# Nanobody variants against a phosphotyrosine protein phosphatase I domain

The target was a phosphotyrosine protein phosphatase I domain-containing protein from Marinilabiliaceae.

Target sequence: MKKILVFSNKNSARSQMLQGWLSYYLKDKAEVMSAGNHVEPINMLAQKAMMESVIDINKYTSKNISEYNHVFFDYLIIVDHTKTDDIILNHEPAEIISHPFENPGLAEGTDMEKLRSYREICNDIEDYAMEFAMKHFNLFQ

Starting nanobody, numbered sequentially along the chain: QLQLVESGGGLVQAGGSMRLSCAASRNIYNFIMGWHRQAPGKQRELVAKIARASPDYADSVKGRFTISRDNTKNTVYLQMNSLKVEDTAVYYCAAYDFREDAVYWGQGTQVTVSS

Co-folded model of the target and the binder:
């Protein structure tokens, strides 16, 4: 079974959403985890955007990368602008992919206006997750 | 459930171009769509596939073939350029359903490339 680590610095929104979408599309073909360097609680608007797509991430946790020091990952997917050198793992991942998404937390305005940004990024992340599953897990031969 | 109908095949001279179409009976947004081909006496092989917007191609057709999709028309296209005699085959439209882990197939359209 392949192991996937999704990384963003805070592990609060983008990496949580991609963990959710990859788990949905890959099911039991992969174990999907997420982590960050300067962890913050899971963002409530990210949870809300994912639930609108019927993906419940309410039980997910935000984790520091050090919790995974002993784990070998087949894929490390970096979804913000964190440089590879700033991500410390004892075992080099087999493949490292940098695919940054815009930070939905930078949106201004009311909670409803901010939620629009989270929805848009959630949709972009879903599209990426489906394409990742197709290409890397050789779905549909 | 999901029905796929190919069109656009026929006879073409080597070096020529041809465009195949695949009409689906319902919305294809959540499917991986693709084209396979089967030459006489050979196994069916993947030619191209596309999830939402990002395509993937067999090495033998890269740079010559382009897959695209129009979700508003529930249609997938295969643009084939610089055709070779070895591209002669029956071309099948196919759709992969993540939820059922299943593939739906069209009946195919003949493409014949003459020298």
């Amino acid at each position: 079974m392949k192991k996937i680590l999704v990384f963003s610095n805070k592990n609060s929104a983008r990496s949580q959403m991609l963990q959710g979408w990859l788990s949905y599309y890959l099911k039991d073909k992969a174990e999907v985890m997420s982590a960050g360097n300067h962890v913050e609680p899971i963002n409530m608007l990210a949870q809300k955007a994912m639930m609108e797509s019927v993906i419940d991430i309410n039980k997910y946790t935000s984790k520091n990368i050090s919790e995974y020091n002993h784990v070998f990952f087949d894929y490390l997917i970096i979804v913000d602008h964190t440089k590879t050198d700033d991500i410390i793992l004892n075992h080099e991942p087999a493949e490292i992919i940098s695919h940054p998404f815009e930070n939905p937390g930078l949106a201004e305005g009311t909670d409803m206006e901010k939620l629009r940004s989270y929805r848009e990024i959630c949709n972009d992340i879903e599209d990426y997750a489906m394409e990742f599953a197709m290409k890397h897990f050789n779905l549909f031969q | 459930q999901l029905q796929l109908v190919e069109s656009g095949g026929g006879l073409v001279q080597a070096g020529g171009s041809m465009r195949l179409s695949c009409a689906a009976s319902r919305n294809i947004y959540n499917f991986i769509m693709g084209w396979h081909r089967q030459a006489p006496g050979k196994q069916r092989e993947l030619v191209a596939k596309i999830a939402r917007a990002s395509p993937d191609y067999a090495d033998s057709v890269k740079g010559r073939f382009t897959i695209s999709r129009d979700n508003t028309k529930n249609t997938v296209y295969l643009q084939m350029n610089s055709l070779k005699v070895e591209d002669t085959a029956v071309y099948y439209c196919a759709a992969y359903d993540f939820r059922e882990d299943a593939v739906y197939w069209g009946q195919g359209t003949q493409v014949t490339v003459s020298s």

Every structure and every change in binding described here was computed, not measured.

## 1. R52L

The CDR2 substitution R52L was far inferior to the starting design by the score. R52 had formed salt bridges with target E126 and D127, hydrogen-bonded to Y25 and lain against M130, whereas the leucine variant could not be placed reliably. Putting a branched hydrophobic group beside the acidic pair while removing its only salt bridges may have been responsible. The starting design remained the reference.

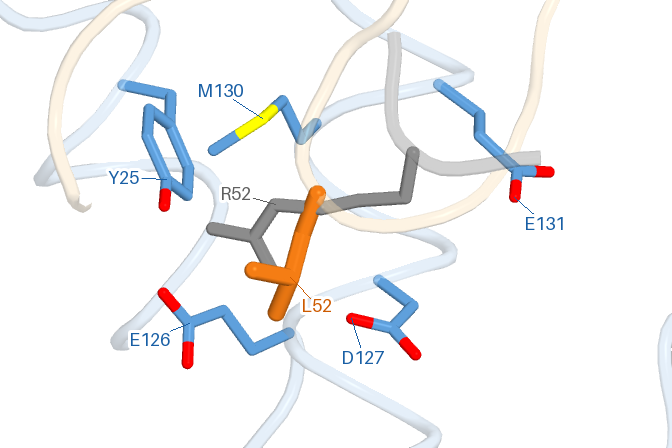
R52L is shown with the old side chain in gray, the new one in orange, and target Y25, E126, D127, M130 and E131 in blue. The close-ups each come from a single predicted structure, whose polar contacts are dashed; the text follows the consensus of the predictions, so the two can differ.

## 2. Y96F

In CDR3, Y96F scored about level with the reference and was not retained. Both rings rested against target L139 and F140, suggesting that the tyrosine hydroxyl added little at this hydrophobic site.

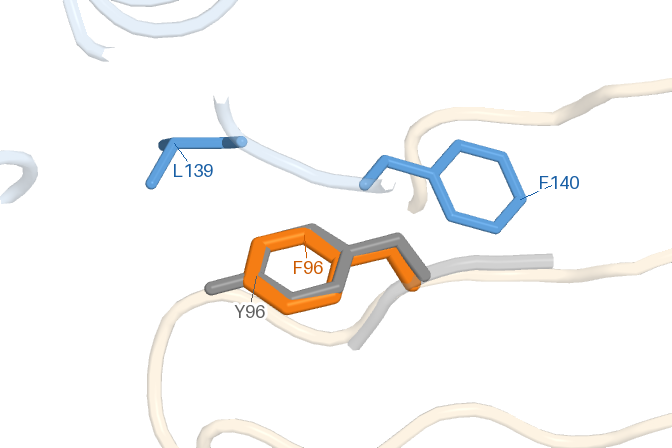
Y96F is shown beside target L139 and F140.

## 3. Y29R

Y29R, in CDR1, was superior by the score and became the reference. The tyrosine had only grazed target D127, but the arginine formed salt bridges with both E126 and D127, so charge complementarity was the likely benefit. Elsewhere, binder D101 gained salt bridges with target K27 and K29, which may also have helped.

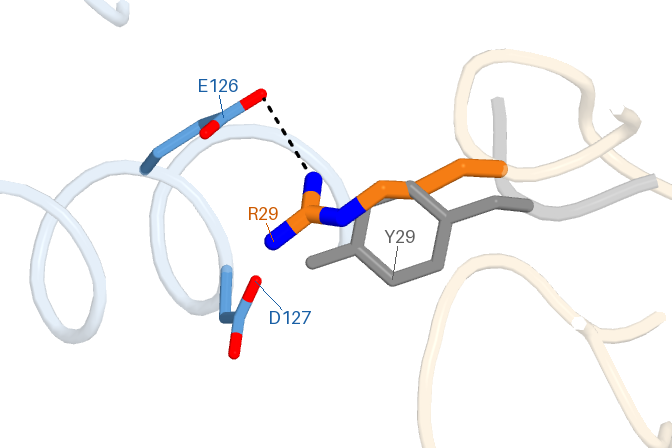
Y29R is shown with target E126 and D127.

## 4. G34L+F98W

This step combined G34L in CDR1 with F98W in CDR3, and the score ranked the pair far inferior. G34 had been in marginal contact with target F140, while F98 had nestled against target Y25, M130 and L139. The variant gave no dependable model of the complex and was dropped. Either larger side chain could have crowded the interface, but their effects were not separated.

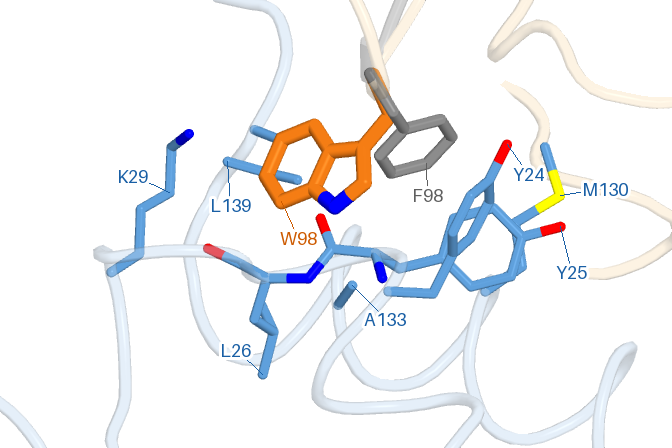
F98W is laid onto the earlier design's pose, near target Y25, M130, A133 and L139.

## 5. K49Y

By the score, K49Y in CDR2 was far inferior, and the lysine was kept. K49 had lain along target M134 and F140 and hydrogen-bonded to the backbone of L139 and F140. Tyrosine preserved only the M134 contact, and the binder's framework residue H36 also lost its bond to the backbone of target Q141. A rigid phenol probably could not replace the flexible lysine in holding the target's C-terminal tail.

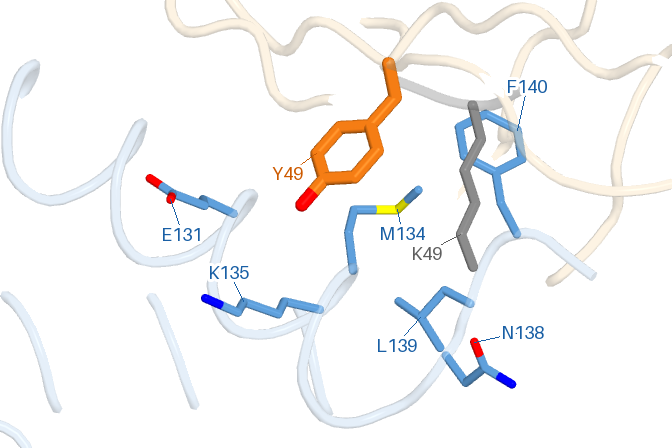
K49Y is shown among target residues including M134, L139 and F140.

## 6. I50L+Y96W

Pairing I50L in CDR2 with Y96W in CDR3 gave a far inferior score, and neither was carried forward. I50 had scarcely reached target M134, and Y96 had leaned on target L139 and F140. With no trustworthy placement of the variant, the cause stayed uncertain: the indole may have been too large, or leucine may have disturbed CDR2.

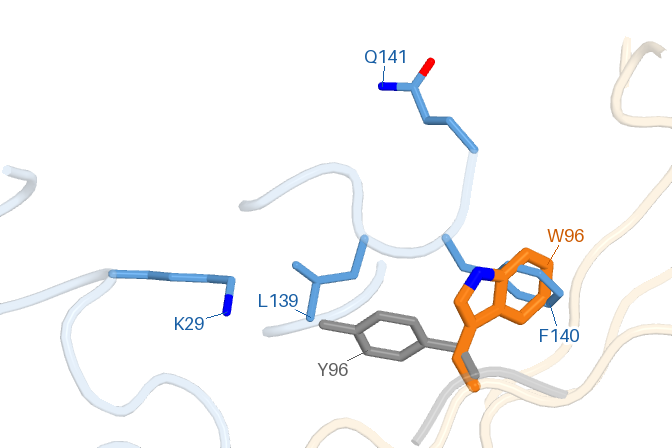
Y96W is overlaid on the earlier design's pose, with target K29, L139, F140 and Q141.

## 7. G34M+S54H

The variant G34M+S54H, altered in CDR1 and CDR2, was far inferior by the score and was set aside. In the reference, G34 sat at the edge of target F140 and the backbone of S54 hydrogen-bonded to target E131. No convincing complex emerged for the variant. As in step 4, added bulk at position 34 was a plausible cause, although the histidine could not be excluded.

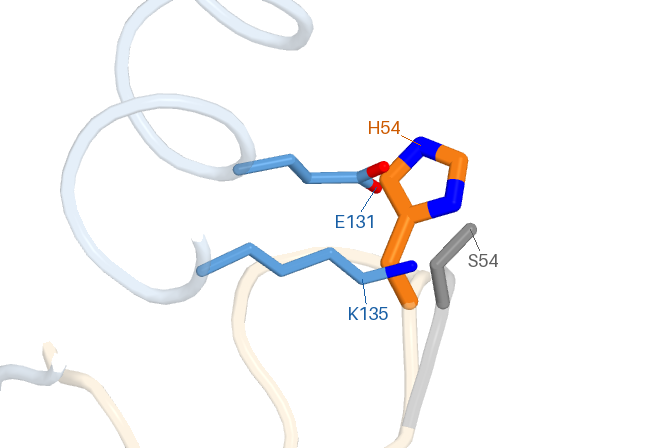
S54H is placed on the earlier design's pose, beside target E131 and K135.

## 8. A51K

The score placed A51K, in CDR2, far below the reference, which stayed unchanged. The alanine had fitted against M130, E131 and M134 on a target helix, and the lysine variant found no reliable binding position. The site probably lacked room for a long charged side chain, despite the nearby glutamate.

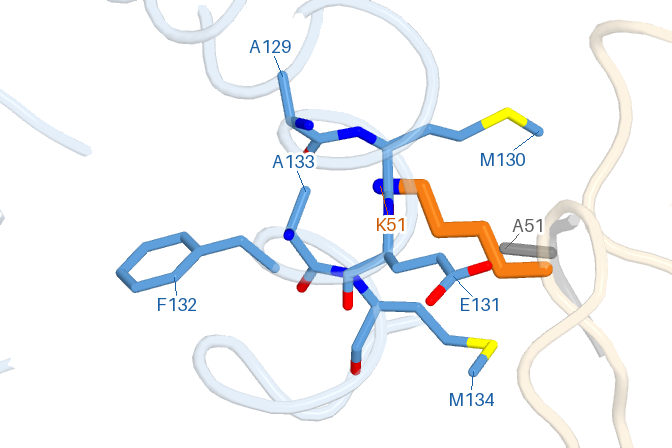
A51K is laid onto the earlier design's pose, against target residues including M130, E131 and M134.

## 9. G34I

Made alone, the CDR1 substitution G34I was far inferior by the score and was discarded. Isoleucine pressed against target F140, which glycine had hardly touched. However, binder I32 lost its contact with that ring, and binder K49 lost its hydrogen bonds to the backbone of target L139 and F140. The added side chain appeared to shift the tail away from more useful partners.

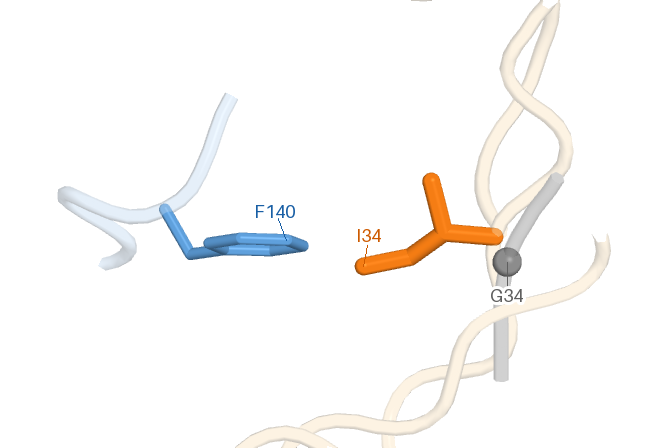
G34I is shown next to target F140.

## 10. D56E+V103I

Together, D56E in CDR2 and V103I in CDR3 were superior by the score, and both entered the reference. D56 had made no consistent contact, whereas the longer glutamate reached target M134. Isoleucine maintained the valine's contact with target F140. The gain came despite the loss of polar contacts with target Y25 and K27 elsewhere. One extra carbon at each site may have improved packing, but neither substitution could be credited alone.

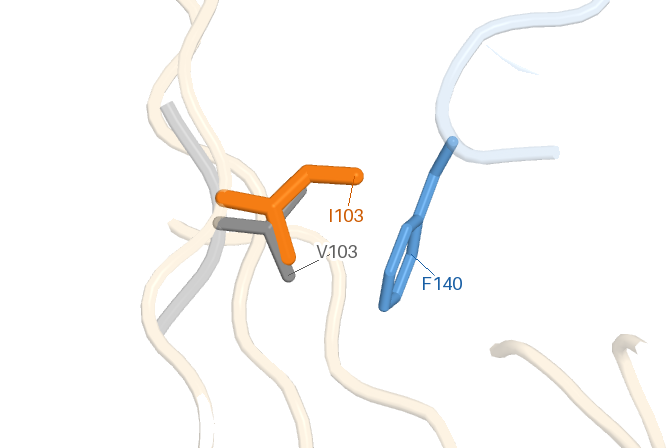
V103I is shown against target F140.

## 11. F31Y

F31Y, in CDR1, left the score essentially unchanged and was not adopted. Either ring only brushed target M130, so the hydroxyl presumably had little to engage. Binder R52 regained a hydrogen bond to target Y25, without evident benefit.

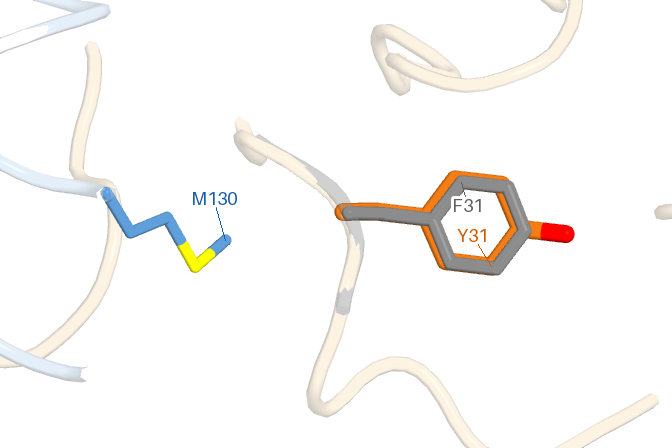
F31Y is shown near target M130.

## 12. R52G

The CDR2 substitution R52G was far superior by the score and became the reference. The arginine's salt bridges with target E126 and D127 and its packing along that helix disappeared, leaving glycine in faint contact with D127 and E131. Meanwhile, binder R29 gained a hydrogen bond to the backbone of target N123, and the backbone of binder F98 regained one to target K27.

These contacts did not fully explain so large a gain. With R29 now serving the acidic pair, a second arginine may have been redundant, and glycine may have let the loop settle. Leucine in step 1 had offered no such flexibility and had been tested without R29.

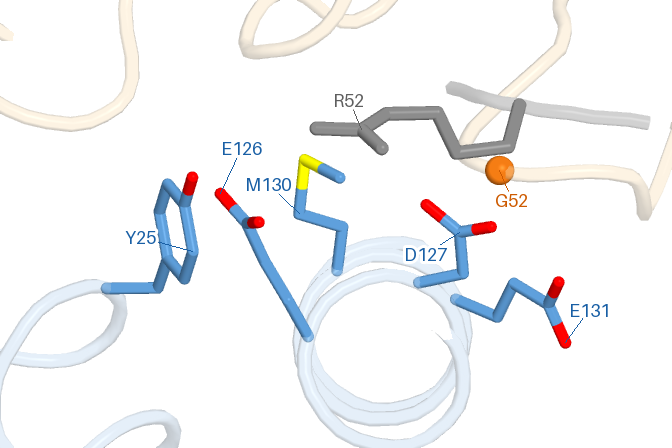
R52G is shown with target Y25, E126, D127, M130 and E131.

## 13. A53H

A53H, in CDR2, was comparable to the reference by the score, so alanine stayed. Histidine kept the backbone hydrogen bond to target E131 and added packing and a hydrogen bond with target D127. The cost of removing water from these polar groups may have offset the new contacts.

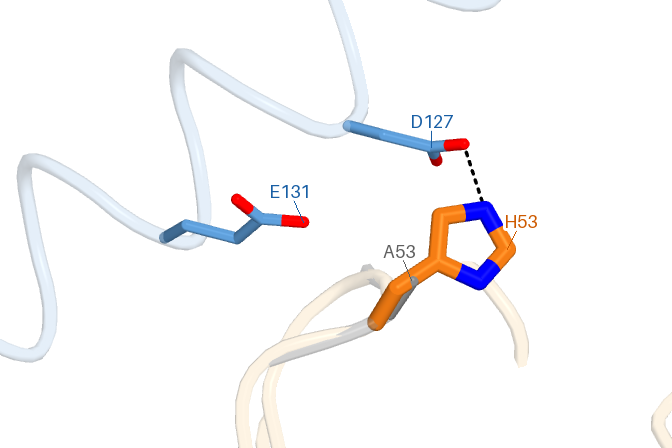
A53H is shown beside target D127 and E131.

## 14. N30T

With N30T in CDR1, the score hardly moved, and the reference was kept. Asparagine had rested on target Y25, while threonine only skimmed Y25, E126 and M130. The asparagine's packing therefore seemed to contribute little.

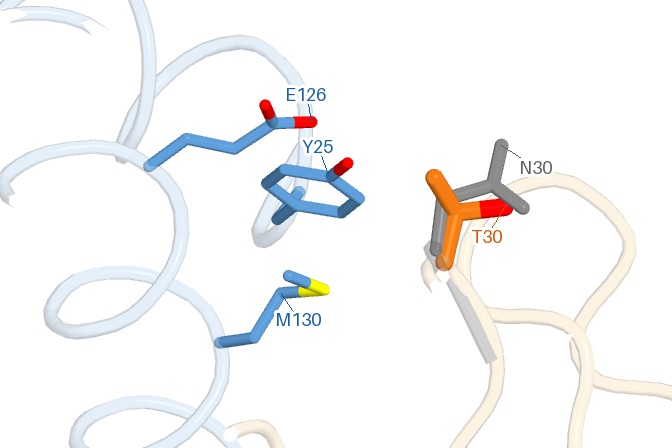
N30T is shown with target Y25, E126 and M130.

## 15. G34P

G34P, in CDR1, proved far inferior by the score and was rejected. Glycine had lain just within reach of target F140, and the proline variant could not be positioned with confidence. Proline may have distorted the backbone, but the poor results of all four variants altered here suggested a shared need for empty space.

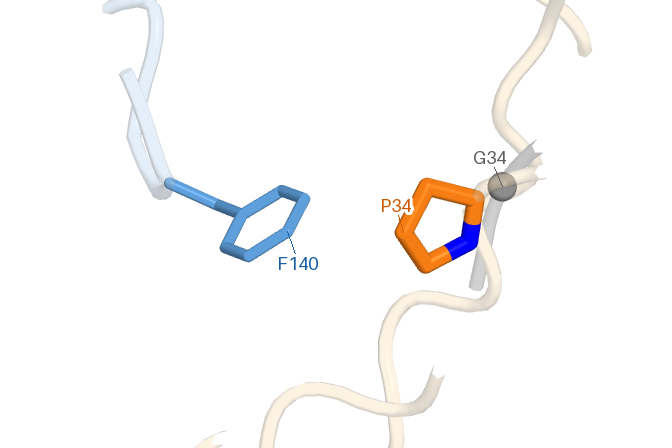
G34P is shown beside target F140.

## 16. A51F

In CDR2, A51F was far inferior to the reference by the score and was not kept. Alanine had fitted against target M130 and M134, whereas the variant yielded no credible complex. Since both lysine and phenylalanine fared badly, size was a likelier constraint than charge.

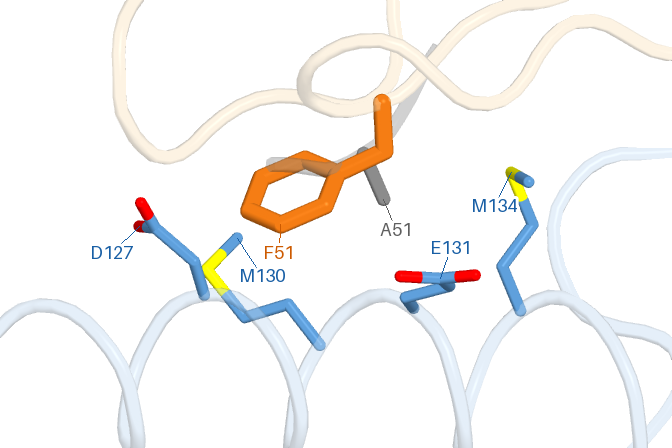
A51F is shown with target D127, M130, E131 and M134.

## What the predictions favor

The best design carried Y29R+R52G+D56E+V103I. It was far superior to the start by the score, and its interface was predicted with confidence.

Final sequence: QLQLVESGGGLVQAGGSMRLSCAASRNIRNFIMGWHRQAPGKQRELVAKIAGASPEYADSVKGRFTISRDNTKNTVYLQMNSLKVEDTAVYYCAAYDFREDAIYWGQGTQVTVSS

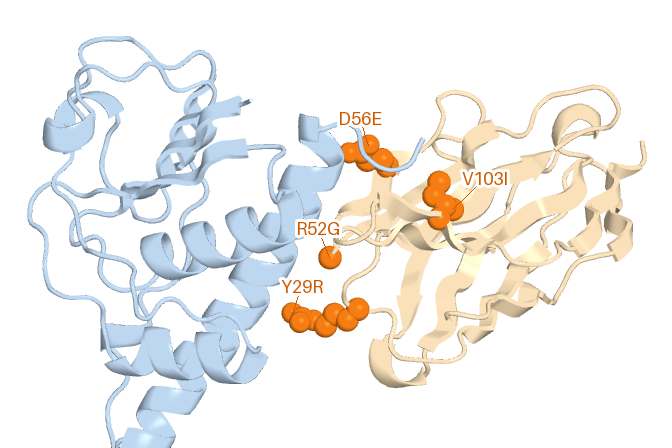
The final complex is shown with the target in pale blue, the binder in pale orange and the side chains that differ from the start as orange spheres.

The predictions favor a binder that encloses the target's C-terminal tail. Binder I32, H36, A94, Y96 and I103 surrounded target F140, while binder K49 and H36 hydrogen-bonded to the tail's backbone. Lysine was preferred to tyrosine at position 49, and either tyrosine or phenylalanine served at 96.

Along the target's helix, they favor arginine at binder position 29 facing E126 and D127, with alanine at 51 and, given that arginine, glycine at 52. Binder E56, against target M134, was favored jointly with I103. In CDR3, F98 covered target Y25, M130, A133 and L139, R99 engaged target Y24 and K27, and D101 paired with target K27 and K29, although none of the three was varied alone.

The predictions argue against any bulk at binder position 34, a large residue at 51, and leaving the target's acidic pair without a positive partner. The substitutions tried at 30, 31 and 53 made little difference, even where they added contacts.